# A nanobody against a Naegleria rhodanese domain

The surface covered by this nanobody, on a rhodanese domain-containing protein from Naegleria, consisted of an exposed leucine, several basic side chains and a stretch near the N-terminus.

Target sequence: MAKLITKQELSSLLQTNPSHVVLLDVREPSEYTSSDLPAIHSSAHNIPINTLKEAFHLNDTEFKNKYGFEKPKPTDSIVCYCKLGGRAQKATDTLAELGYENVRCFKGSASEWWSN

Starting nanobody: QVQLVESGGGLVQPGGRLRLSCAASGFTNINYITQWYRQSPGTERELVAAISSNGRITDYGDSVKGRFTISRDNAKTTVYLEMNSLKPEDTATYYCSAVQGETEYWGRGTQVTVSS

Backbone model:
Amino acid sequence: MAKLITKQELSSLLQTNPSHVVLLDVREPSEYTSSDLPAIHSSAHNIPINTLKEAFHLNDTEFKNKYGFEKPKPTDSIVCYCKLGGRAQKATDTLAELGYENVRCFKGSASEWWSN
Amino acid sequence: QVQLVESGGGLVQPGGRLRLSCAASGFTNINYITQWYRQSPGTERELVAAISSNGRITDYGDSVKGRFTISRDNAKTTVYLEMNSLKPEDTATYYCSAVQGETEYWGRGTQVTVSS
């Protein structure tokens, strides 16, 4: 079963320890760059859901060259989000199957993050 | 005490229409996202559609875009899935899911069968 993280907990993490979590936006690039539902934090990295599994099969050097950040280690804390949580849930499940131990899904995603 | 009850499934010809309902009870407020998933025997559960708590933001799986519409009536605490142009590959058990905070709730499912 996928582990969830609330908006409140994620907001606290990002305010105090943003470098202690790898934040993955699994939306399409056009959504990630959109002004309507912007990335929820400047630390967010975009890897679209449909390429996520391929991305995580790359070695560390290939991953960094292609995506511009260090490939997460299996023990790193990872939070996935998208627009409304569906793609993020798939992302979380995919990474867990690949051996990532600390992956959480922000189910409310960008829609909840930017809601009043 | 939270309960989700799906209804509206049935047998329909290809090209037909169905409307699924997900009636929610036991929530103390409407601040939850709602998702439809489906699953056929021998396959993984697939996200069909999602809707935000206020109903203004929606998302759809690629295989159903343009054919299915999710909507929400908060006065009735019910989420709908309008299914048009049904195909045999839409045959599945359809499950409603709701997420509030860290808790995910599931209905028991309703069967949709599209037969030629």

Numbering is sequential along each chain and follows no antibody scheme. Every structure and effect described here came from computational prediction, with nothing measured. Each variant carried replacements in the binder and was compared with the incumbent, the best design up to that point.

## CDR2 and the centre of the site

The first variant was T58S/V99I. T58, in CDR2, hydrogen-bonded through its backbone to target K83, and V99, in CDR3, lay against target K107. The prediction flagged a loss of affinity. Both contacts survived, so they did not explain the decline.

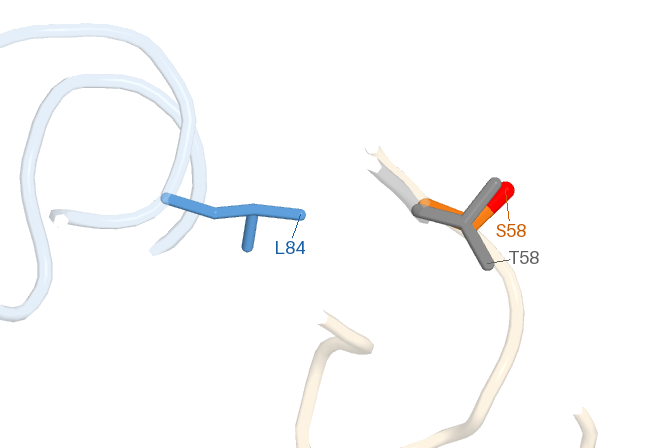
T58S near target L84, with the old side chain gray, the new one orange and the target blue. Each close-up shows one of several predicted models, with close polar atoms joined by dashes; the text follows the consensus of the predictions, so the two can differ.

In I33V/A50P, I33 of CDR1 had grazed target L84 and K107, while A50 of CDR2 had rested on L84. With these replacements, predicted affinity fell sharply. No reliable binding mode emerged. Proline lacks a backbone NH and may have distorted the strand facing L84, although the shorter valine could also have contributed.

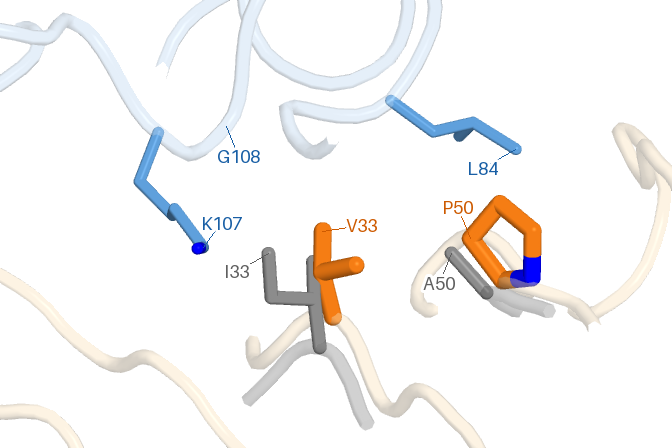
I33V/A50P with target L84, K107 and G108.

A50I/S52I enlarged both A50 and CDR2's S52, which only brushed target L84. The modelled interaction weakened greatly, and the binder's placement became uncertain. Two branched side chains may have been too bulky so close to the leucine.

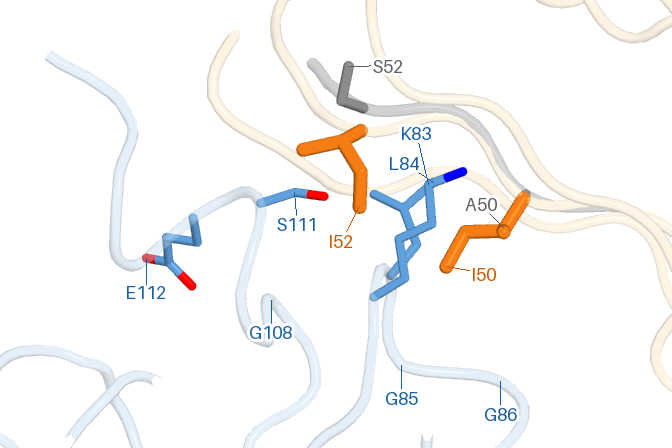
A50I/S52I laid onto the earlier design's pose, with target K83 to G86, G108, S111 and E112.

I33V/D59P again shortened I33 and also replaced D59, a CDR2 residue that lay against target K83 and L84 and formed a salt bridge with R87. A large affinity loss was predicted, with no dependable complex. Proline could not supply the charge pair, but the effect of I33V remained inseparable from that of its partner.

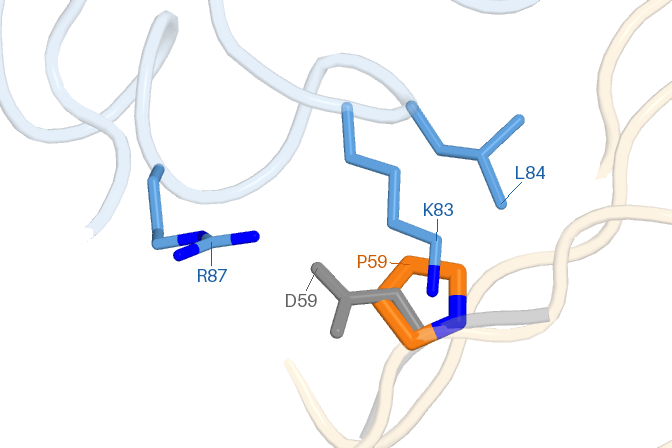
D59P laid onto the earlier design's pose, with target K83, L84 and R87.

Q35L/I57G changed two well-connected residues. Q35, in CDR1, hydrogen-bonded to target K107 and the backbone of L84, while I57, in CDR2, contacted target L37, K83, L84 and S111. Computed affinity dropped steeply, and docking became unreliable. Leucine cannot make side-chain hydrogen bonds and glycine offers almost no packing surface, so either could have been responsible.

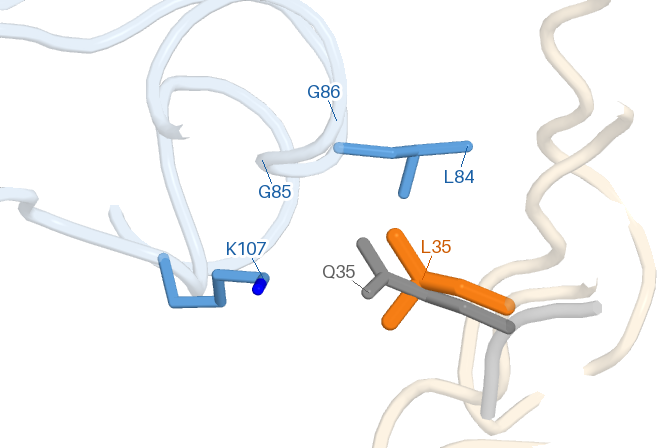
Q35L with target L84, G85, G86 and K107.

## CDR2 and the tip of CDR3

T58P/G101A altered the residue whose backbone bonded to target K83, along with a CDR3 glycine that just reached target T6. The interaction was predicted to weaken greatly, leaving no settled orientation. Proline may have disrupted the backbone geometry at 58, and alanine may have restricted the CDR3 turn.

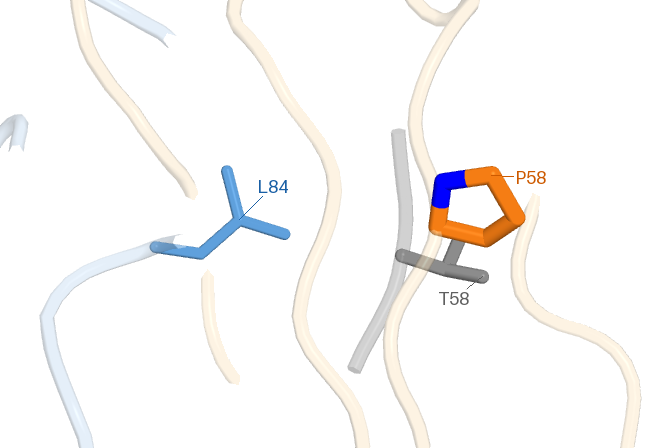
T58P near target L84.

S52E/G101S replaced two marginal contacts, with target L84 and T6 respectively. The model flagged a severe affinity loss and could not place the binder with confidence. A larger, charged side chain beside the hydrophobic L84 was one plausible cause.

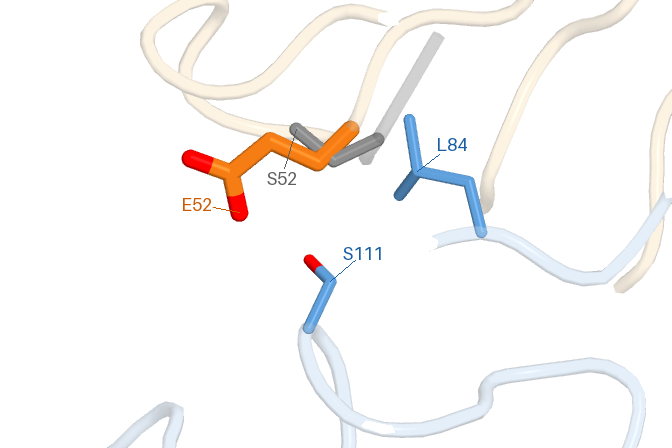
S52E with target L84 and S111.

T58L/E102S paired another change at the K83 backbone contact with one in CDR3, where E102 touched target T6 and sat near the like-charged E9. Predicted affinity fell a long way, and no trustworthy complex formed. Any relief of repulsion was apparently outweighed, perhaps by lost packing at 102 or by leucine fitting poorly at 58.

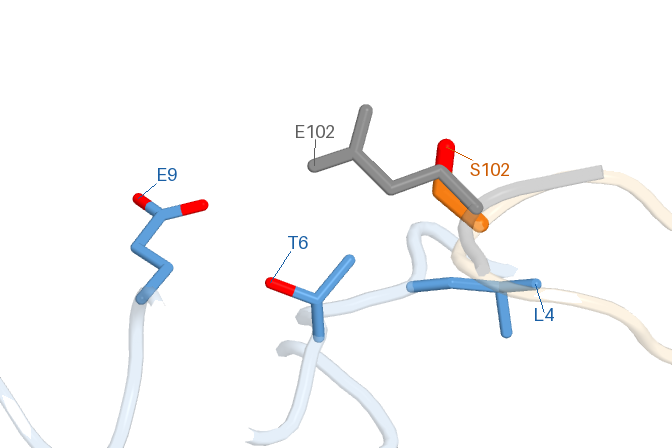
E102S laid onto the earlier design's pose, with target L4, T6 and E9.

N54D/E102L replaced the same glutamate along with N54, a CDR2 residue with no lasting target contact. The modelled interaction strengthened, and this variant became the incumbent. L102 packed against target L4, I5 and T6, while D54 still had no steady partner. Exchanging a repelled charge for hydrophobic contact was the likeliest explanation, although N54D was never tested separately.

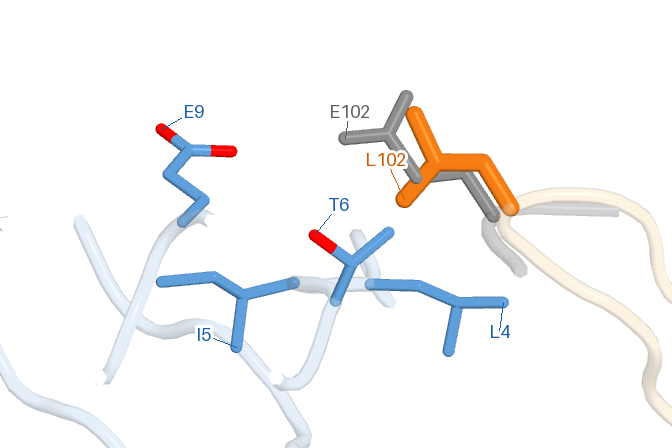
E102L with target L4, I5, T6 and E9.

## The charged contacts and the N-terminal patch

D59E/L102Q lengthened the acid paired with target R87 and put a polar residue in place of the leucine on target L4, I5 and T6. The prediction flagged an affinity loss. E59 kept the salt bridge but lost its packing on K83 and L84. Q102 retained only T6 from the patch and hydrogen-bonded to E9, while binder I33 gained contact with target G108. The new contacts apparently did not repay the lost packing.

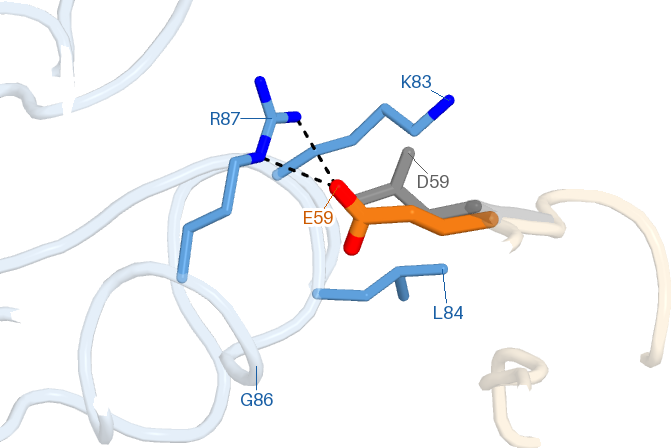
D59E with target K83, L84, G86 and R87.

D59Q/T103V neutralized the partner of target R87 and changed a CDR3 threonine that skimmed target L4. Computed affinity fell heavily, and the binding mode was unresolved. Losing the salt bridge was a reasonable suspect, though T103V could not be excluded.

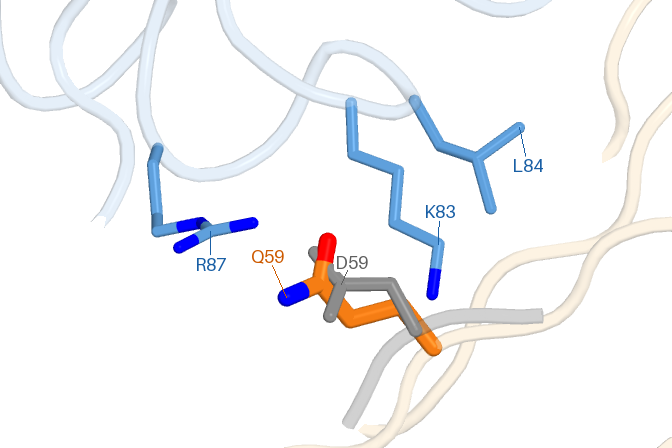
D59Q with target K83, L84 and R87.

Q35E/G101K placed charges at the glutamine bonded to target L84 and K107 and at the glycine that lightly touched target L4 and T6. The predicted interaction weakened. E35 formed a salt bridge with K107, and its backbone partner shifted from L84 to G86. K101 made no stable contact, and binder E104 lost its own salt bridge with K107. The new charge pair may simply have displaced the old one.

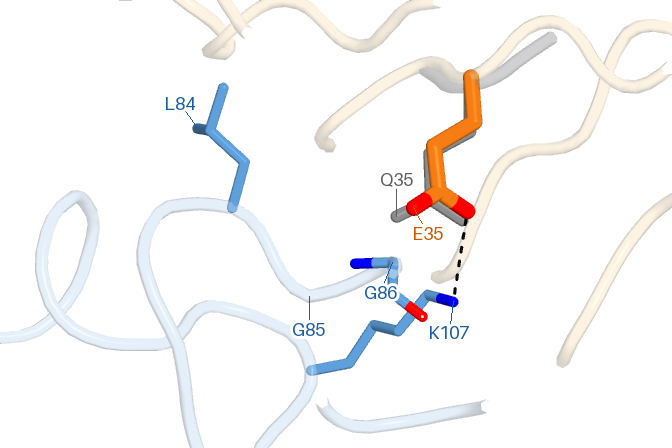
Q35E with target L84, G85, G86 and K107.

## The loops around target L84

T34V/S53P changed one residue in CDR1 and one in CDR2, neither in steady contact with the target. The model flagged an affinity gain, and this variant became the incumbent, retaining N54D/E102L. Neither new residue engaged the target, but binder I33 now packed against target G108. The effect was probably indirect, perhaps through valine supporting the strand or proline stiffening CDR2.

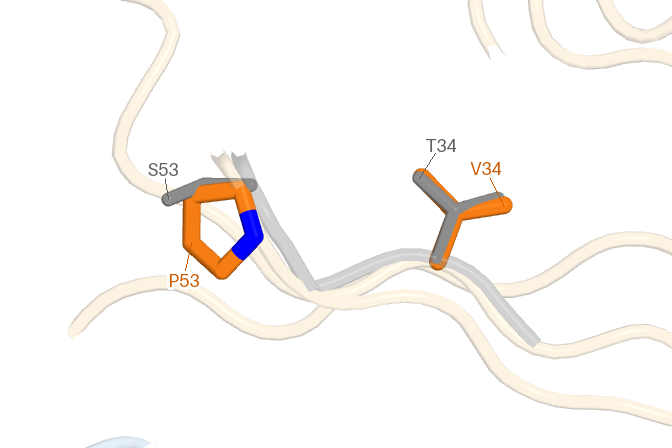
T34V/S53P, with no target residue close enough to be drawn.

S52Y/L102R put large side chains at the serine bordering target L84 and the leucine on target L4, I5 and T6. Predicted affinity fell markedly. Y52 contacted target L84, S111, E112 and S115, hydrogen-bonding to the last, while R102 kept L4 and formed a salt bridge with E9. Binder Y37 gained a hydrogen bond to target K107, and D59 gained packing on L84. However, binder I33 lost target L84, and I57 lost target L37 and K83. The added contacts seem to have come at the expense of more valuable packing.

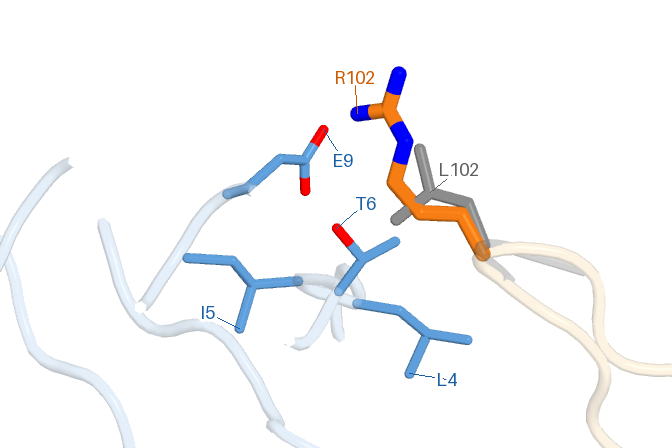
L102R with target L4, I5, T6 and E9.

A50M/L102I lengthened the alanine on target L84 and swapped the leucine on the N-terminal patch for its isomer. The modelled interaction became far weaker, with no convincing placement. Crowding at 50 would fit the earlier variants there, so this pair did not establish whether isoleucine could serve at 102.

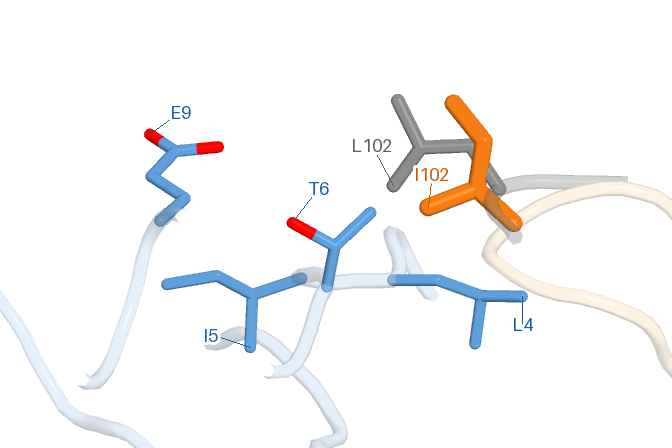
L102I with target L4, I5, T6 and E9.

S52K/D59L replaced the serine beside target L84 and the aspartate that met target K83 and R87. A large affinity loss was predicted, and the complex was poorly defined. Adding a positive charge and removing a negative one probably suited this basic surface badly, and lysine may also have crowded L84.

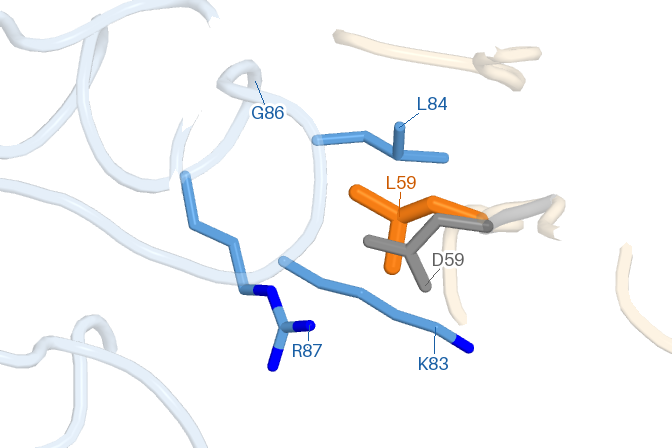
D59L laid onto the earlier design's pose, with target K83, L84, G86 and R87.

## What the target favored

The best design carried T34V/S53P/N54D/E102L. It was predicted to bind far better than the starting nanobody, with moderate confidence in the modelled interface.

Final nanobody: QVQLVESGGGLVQPGGRLRLSCAASGFTNINYIVQWYRQSPGTERELVAAISPDGRITDYGDSVKGRFTISRDNAKTTVYLEMNSLKPEDTATYYCSAVQGLTEYWGRGTQVTVSS

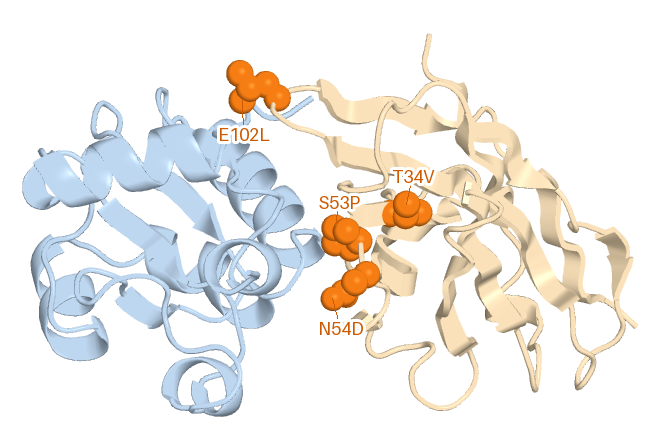
The final complex, with the target pale blue, the binder pale orange and the side chains that differ from the start as orange spheres.

The predictions favored close hydrophobic packing around target L84, supplied by binder I33, A50 and I57, with framework L47 against target G86. Polar contacts framed this centre. Binder Q35 bonded to the L84 backbone and K107, the T58 backbone held target K83, and the short acid D59 paired with target R87. Binder V99 packed on target K107, and E104 paired with its charge. On the target's L4, I5 and T6, the predictions favored leucine at binder position 102, while V34 and P53 appeared useful away from direct contact.

The predictions disfavored variants with larger residues at 50 or 52, proline at 50, 58 or 59, a neutral residue at 59, or a polar or charged one at 102. Because replacements always came in pairs, these preferences remained inferences, but together they pointed to preserving the fit around L84 and its neighboring charge pairs while covering the N-terminal patch with a hydrophobic side chain.